Mutating a nanobody against a CHAD domain protein

The target is a CHAD domain superfamily protein from Pseudomonadaceae: MLVDELIEQMVALEAELQACGKRLEARSDGEALHDLRVAVRRLRSILRPLRDLPDIGALEEVAAAVGHRSTSLRDTEVLIQELAARERPELGESRRQGLEAGYDALLAGPEWLLLRNALAAWPAICREARREGKLKGLGKHIRKELAKQRRKLGRELRDPNHDRHRLRVRIKRVRYAAEVYPDLSDLPDKAPKRLKEAQSALGDWHDCIQWLQRAGQEADLQPLCTAWRQALVDAEQRLDQALKPLLKAFPAD

The starting nanobody, numbered sequentially like the target: QVQLVESGGGSVQAGGSLRLSCAASGNILDIYVIGWFRQAPGKEREGVAALLWLSGQTYYADSVKGRFTVSLDNAKNTVYLQMNSLKPEDTALYYCAAKVLYSRAGLLRPEQYDYWGQGTQVTVSA

Predicted starting complex, target first:
Amino acid sequence: MLVDELIEQMVALEAELQACGKRLEARSDGEALHDLRVAVRRLRSILRPLRDLPDIGALEEVAAAVGHRSTSLRDTEVLIQELAARERPELGESRRQGLEAGYDALLAGPEWLLLRNALAAWPAICREARREGKLKGLGKHIRKELAKQRRKLGRELRDPNHDRHRLRVRIKRVRYAAEVYPDLSDLPDKAPKRLKEAQSALGDWHDCIQWLQRAGQEADLQPLCTAWRQALVDAEQRLDQALKPLLKAFPAD
Amino acid sequence: QVQLVESGGGSVQAGGSLRLSCAASGNILDIYVIGWFRQAPGKEREGVAALLWLSGQTYYADSVKGRFTVSLDNAKNTVYLQMNSLKPEDTALYYCAAKVLYSRAGLLRPEQYDYWGQGTQVTVSA
């Protein structure tokens, strides 16, 4: 049952990624890259507890490469949306040509092509691993790996020296794992709500940092820095407010 | 790597002012916080002030609040420590330091900082 469910999800994700790629190639709508990245994120969340399993685990690194390759493109899309929201859409338009060239490079790149081929082959690889008895106790294995991530998050939340960039990544991993494995995640009762709130605050915080860093390199963004500095101050306050109840939702030990 | 060079130290009478500079170079996009620290003879290094590089927020030790001001010149990648109403107990070797880890803990604790300048002497005579 679990193995059959994983195969069904992978087949659906293959179809979804193919559709996102066609939408991105055609420039048919502005959400194609975002949807592609959401599908890659879901794929990675399914595969992350499987990384150490022979045969079926290697796909995670292939999916990760597409996520990393597309990060700067998505950051630019988010910046363009922010510039429009700040009533400076002309600054976004000046960046659009580079963005469109980046879409073409992604779709023609080796990372995307390898992911499509590897994902198409994965169901057969997974069925063979099951036939060879390599997937016995898969549910117990996944539960164990998710518990490791949950405990790491609890320790990082209690560490006064935690790195907020690493904490952001850990919170996302725990939250998305619970979305794809709700029955195996064993989250404390209030944790899902607190994870969502903390992830939102960390996202706002991260965006402000990205925009200010980019303004240090791209002079036409300098006029936005006063507003972005204030937004960063505000985002840090919201983040402090979100992390306290999240810590309380993850009891010690 | 982040490189930090302090300047502006010297001798002044009590009640006087000095402005220290800390010029940052190298991987300055990695900087989260610039801190000012001081060490008097026979004492441990102590935090004086901190400035969050991107937001400009500032923090001060109680012993210098109202007398010292930290600021950033983005065009020169230089942090200043304006020291007013100086007292003999402000006499110390002053350092700037850069923290690259995005942790809010210990903004005035020297062990939280990754890169250090060589220091500049401030002497306040009675």

All structures and binding effects here are computed, not measured.

The first mutant is Ala105Tyr, in the binder's CDR3, where alanine rests against target Asn161. Introduced into this binder, it is a predicted improvement and becomes the parent sequence. Tyrosine reaches Pro160 as well as Asn161, so its ring probably covers this target loop better. Binder Ser103 also shifts its hydrogen bond from the Pro160 backbone to Asn161.

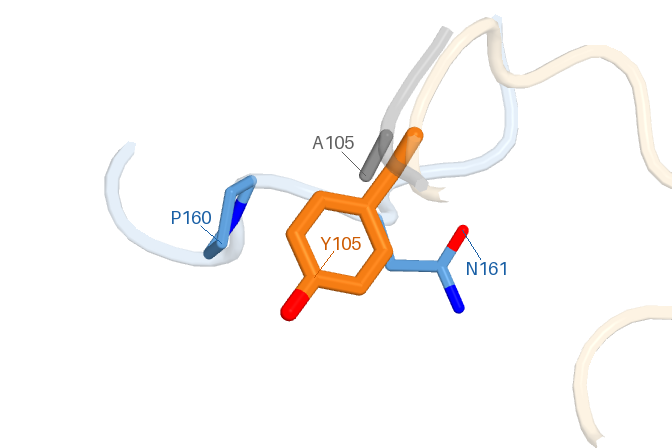
Ala105Tyr beside target Pro160 and Asn161, with the old side chain gray, the new one orange and target residues blue. Dashes in these pictures mark polar contacts in a single prediction; only those that persist from model to model count as bonds in the text.

Tyr105Arg replaces that ring on Pro160 and Asn161. What it does, in the model, is sharply reduce binding, so tyrosine stays. No reliable bound structure emerges, but a flexible, charged chain may be a poor partner for proline.

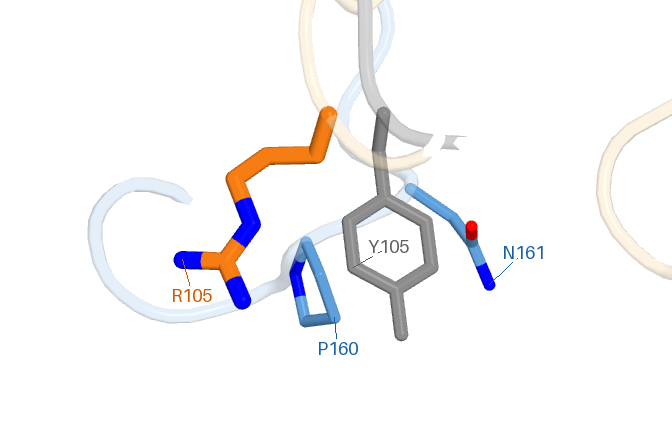
Tyr105Arg near target Pro160 and Asn161.

Next is Tyr102Asn + Ser103Leu. Binder Tyr102 makes backbone hydrogen bonds with target Asp163 and Arg164 and lies against His165, Trp205 and Ile209, while Ser103 bonds to Asn161. This mutant is predicted to bind far less avidly than the parent sequence and is dropped. Its placement is uncertain, and either mutation could be responsible.

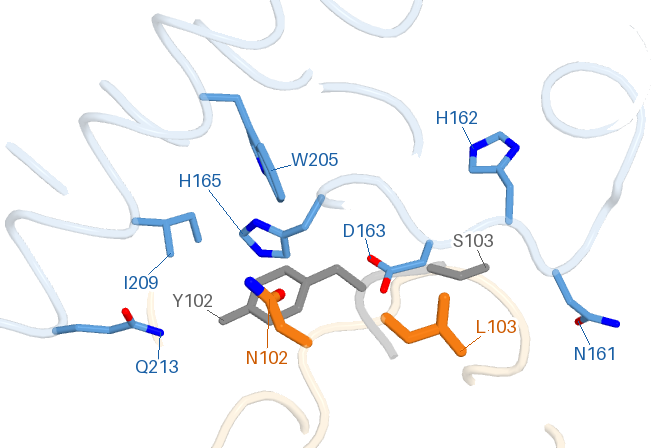
Tyr102Asn + Ser103Leu, with target residues including Asn161, His165, Trp205 and Ile209.

Tyr102Ile changes only the residue lying on His165, Trp205 and Ile209. Were the binder to take it on, the expected result would be a large loss of binding, so it does not carry forward. The model cannot place this mutant with confidence. Hydrophobicity alone seems insufficient here, perhaps because a short, branched chain cannot replace a flat ring.

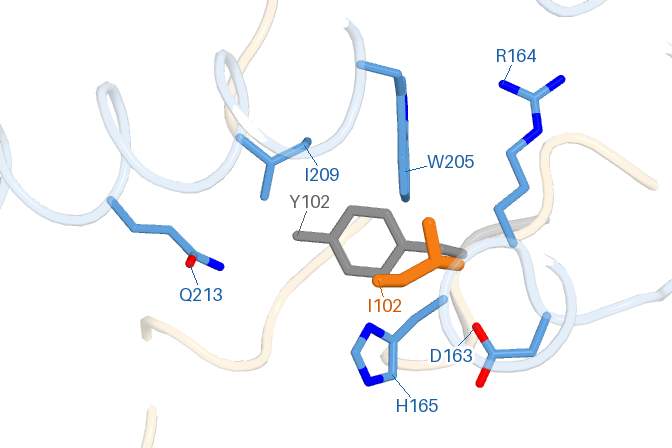
Tyr102Ile, with target residues including His165, Trp205 and Ile209.

Leu101Arg alters a CDR3 residue that touches target Asp163. It is a computed improvement for binding and joins the parent sequence. Arginine touches the same aspartate, and a positive charge plausibly suits that acidic neighbor better, although no salt bridge appears.

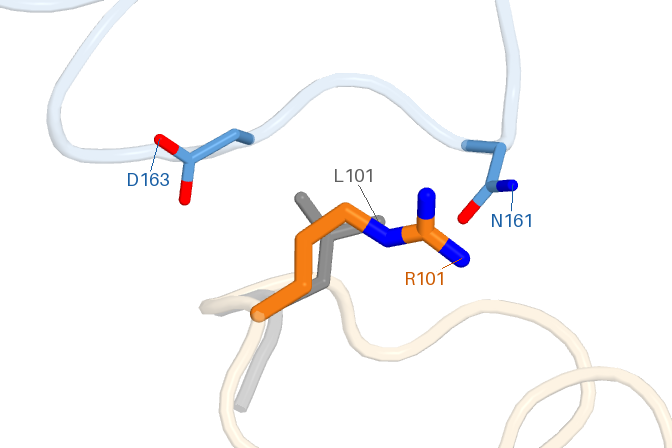
Leu101Arg beside target Asn161 and Asp163.

In CDR1, Tyr32Arg replaces a residue that only grazes target Arg164 and Glu236. Its predicted effect is to cut binding steeply, and tyrosine is kept. No dependable complex is found, and such faint contacts do not explain the loss. The ring may support the binder's own loops, or Arg164 may repel the new charge.

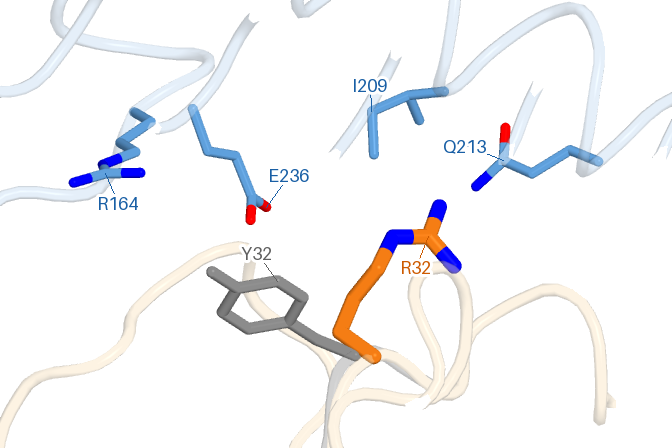
Tyr32Arg laid onto the parent's pose, with target Arg164, Ile209, Gln213 and Glu236.

Ser55Glu + Tyr102Asp changes a CDR2 serine touching target Leu232, along with the tyrosine on His165, Trp205 and Ile209, which now also bonds to Gln213. The mutant is expected to bind much more weakly than the parent sequence and is discarded. It has no convincing bound position. Losing the ring could be enough, given Tyr102Ile, but the two mutations cannot be separated.

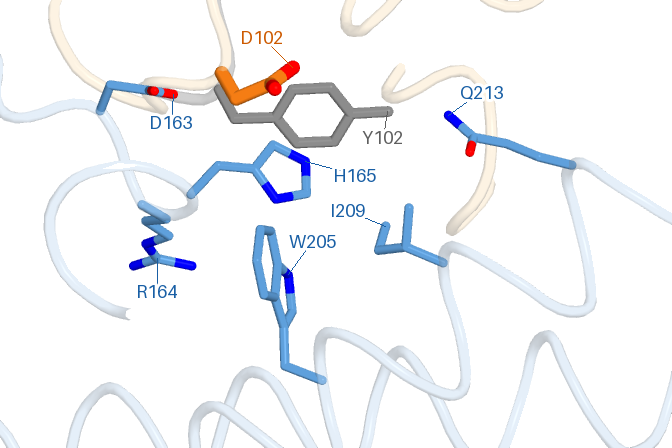
Tyr102Asp laid onto the parent's pose, with target residues including His165, Trp205 and Ile209.

Ser55Tyr changes the serine on Leu232 by itself. With this mutation, the predicted result is improved binding, and it is adopted. Tyrosine keeps Leu232, leans on Glu236 and hydrogen bonds to both Trp205 and Glu236. Elsewhere, binder Gln57 leaves target Val233, and binder Arg104 no longer sits close to the like charge of target Arg164. The added reach and eased repulsion may both help in this parent.

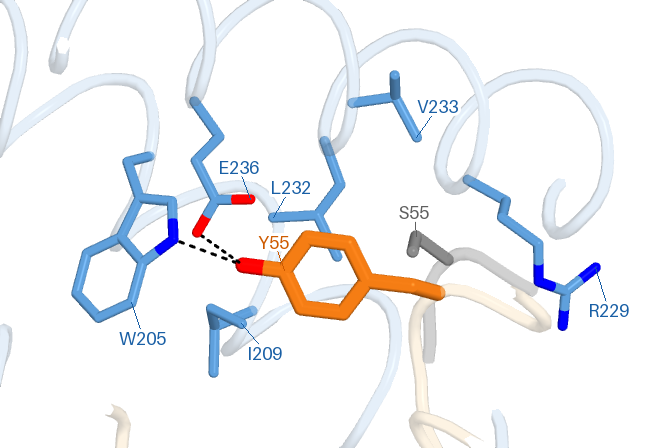
Ser55Tyr, with target residues including Trp205, Leu232 and Glu236.

Gly56Leu + Arg101Lys follows. The binder's glycine scarcely meets target Arg229, while its arginine touches Asn161 and Asp163 and now bonds to the Asn161 backbone. Together, the mutations are a modelled improvement, and both enter the parent sequence. Leucine settles against Arg229, lysine keeps the arginine's contacts, and binder Tyr102 loses its backbone bond to Asp163. Leucine may gain from the greasy stem of Arg229, but neither mutation is tested alone.

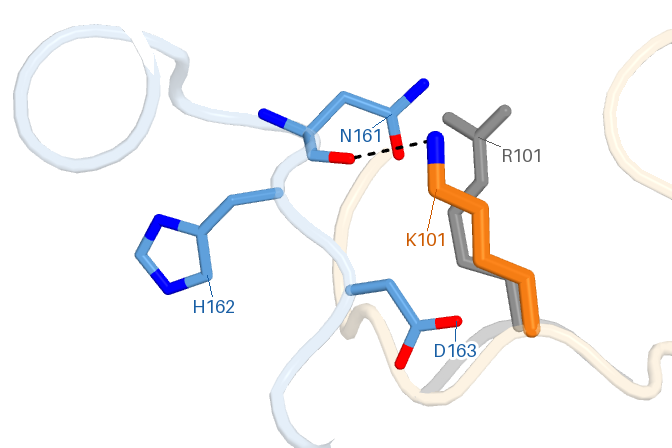
Arg101Lys beside target Asn161, His162 and Asp163.

Leu54Tyr changes a CDR2 residue that sits on target Ile209, Leu212 and Gln213, with a backbone bond to Arg229. What it does, by prediction, is leave binding about as it was, so leucine stays. Tyrosine retains those contacts and adds a hydrogen bond to Gln213, with small shifts in CDR3. Either large side chain seems to cover this patch adequately.

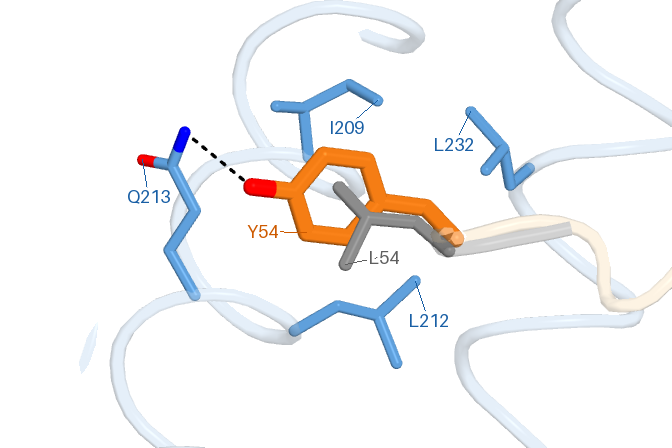
Leu54Tyr against target Ile209, Leu212, Gln213 and Leu232.

Lys99Arg alters a CDR3 residue with no lasting target contact. The mutant is predicted to bind less avidly than the parent sequence and is set aside. Arginine makes no stable contact either, and binder Tyr102 gains a bond to Gln213, so the contacts do not explain the decline.

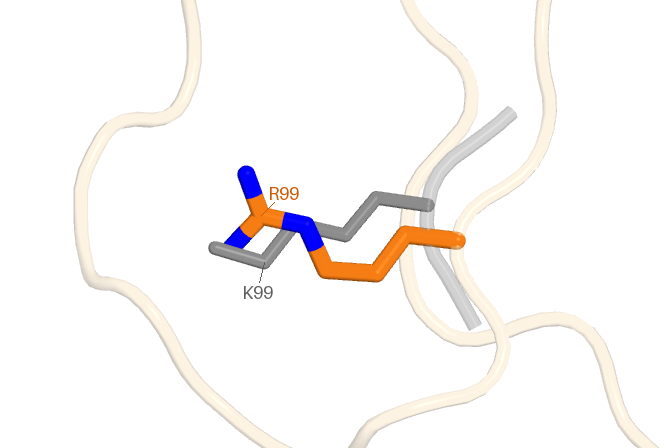
Lys99Arg, with no target residue close enough to draw.

Leu54Tyr + Lys99Arg combines the mutation on the Ile209 and Leu212 patch with the one away from the target. Were the binder to take on both, the expected result would be little change, and neither is kept. Tyr54 again bonds to Gln213. Binder Tyr55 gains a bond to Arg164, while Tyr102 leaves Ile209, touches Arg164 and regains its Asp163 bond. These adjustments might offset the cost of Arg99.

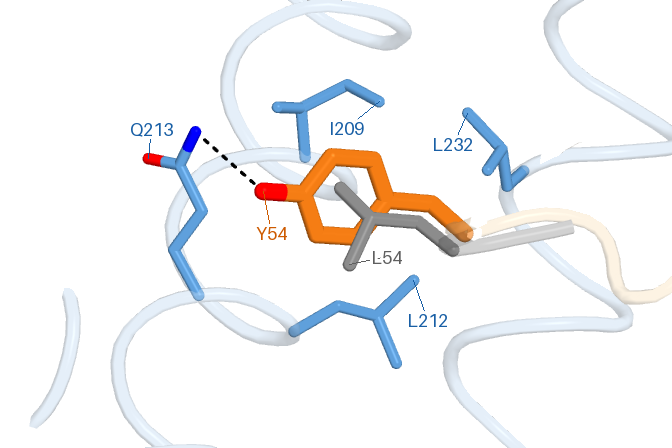
Leu54Tyr in the double mutant, near target Ile209, Leu212, Gln213 and Leu232.

Tyr55Ser reverts the residue that touches Leu232 and bonds to Trp205 and Glu236. In this binder it is a neutral change for predicted binding, and the parent sequence keeps tyrosine. Serine touches only Leu232, while binder Gln57 returns to Val233. The tyrosine's earlier advantage apparently depends on context, perhaps fading once Leu56 is present.

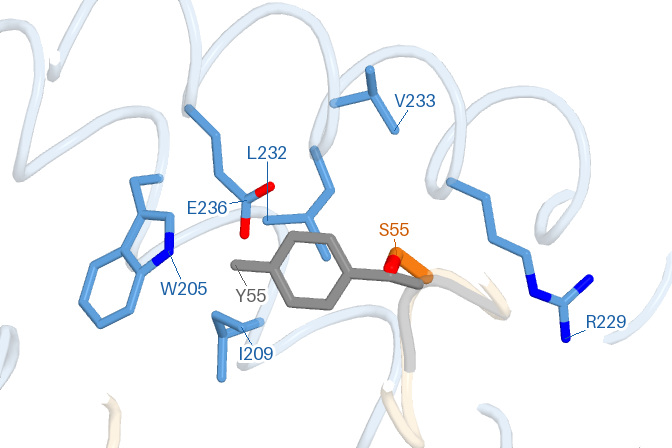
Tyr55Ser, with target residues including Trp205, Leu232, Val233 and Glu236.

Leu54Asp replaces the leucine on Ile209, Leu212 and Gln213. Its computed effect is to reduce binding greatly, and it is rejected. Aspartate keeps Ile209 and the backbone bond to Arg229 but loses Leu212 and Gln213. A short, charged side chain probably suits this largely hydrophobic patch much less than leucine or tyrosine does.

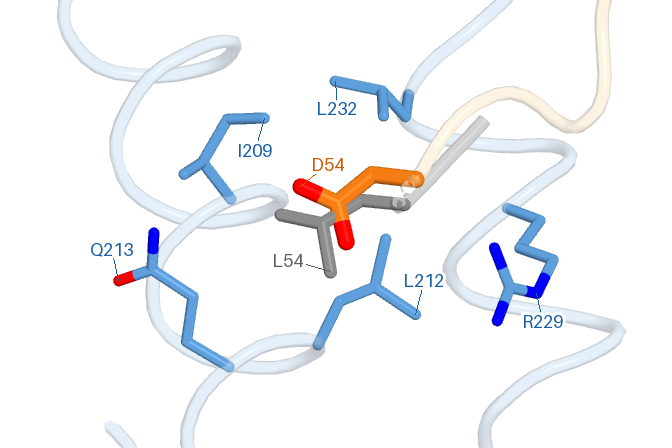
Leu54Asp, with target residues including Ile209, Leu212 and Gln213.

Leu29Phe changes a CDR1 residue that touches target Gln213 and Gln217 and bonds to Gln213 through its backbone. The mutant is expected to bind about as well as the parent sequence, so leucine remains. Phenylalanine keeps the bond and Gln217 but trades packing on Gln213 for Gly216, apparently an even exchange.

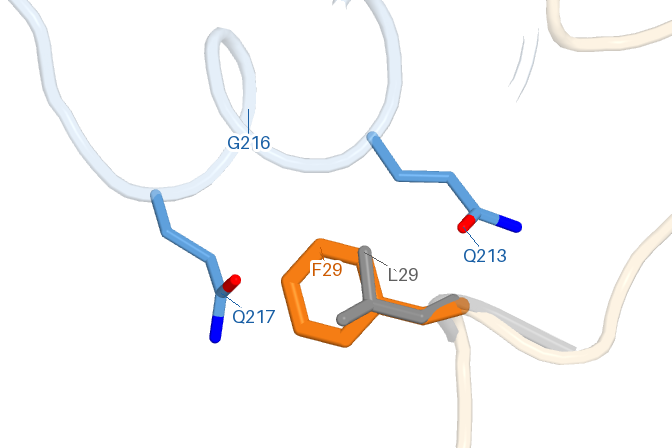
Leu29Phe beside target Gln213, Gly216 and Gln217.

The best design overall carries Ser55Tyr + Gly56Leu + Leu101Lys + Ala105Tyr. It has a confidently modelled interface and is predicted to bind far better than the starting nanobody.

Its sequence is: QVQLVESGGGSVQAGGSLRLSCAASGNILDIYVIGWFRQAPGKEREGVAALLWLYLQTYYADSVKGRFTVSLDNAKNTVYLQMNSLKPEDTALYYCAAKVKYSRYGLLRPEQYDYWGQGTQVTVSA

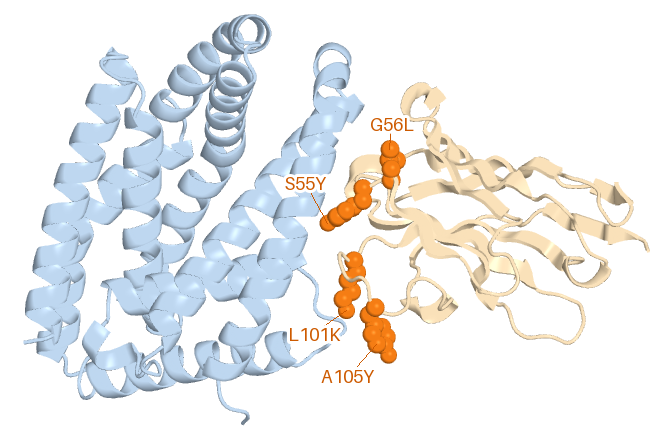
The final complex, with the target pale blue, the binder pale orange and side chains that differ from the start as orange spheres.

For this target, the predictions favor a binder that grips both the loop from Pro160 to Asp163 and the neighboring helices. In the binder's CDR3, that means tyrosine at 102 on His165, Trp205 and Ile209, tyrosine at 105 on Pro160, and a positive side chain at 101 beside Asp163. Binder Ser103 and Gln112 bond to Asn161, and Arg104 pairs with Glu236, though none is tested alone.

In CDR2, the predictions favor leucine or tyrosine at 54 over Ile209 and Leu212, with leucine at 56 against Arg229 supported only as part of a pair. Position 55 accepts tyrosine or serine in the final design, and position 29 in CDR1 accepts leucine or phenylalanine. The predictions argue against losing the ring at 102, placing aspartate at 54, or putting arginine at 32, 105 or, on its own, 99.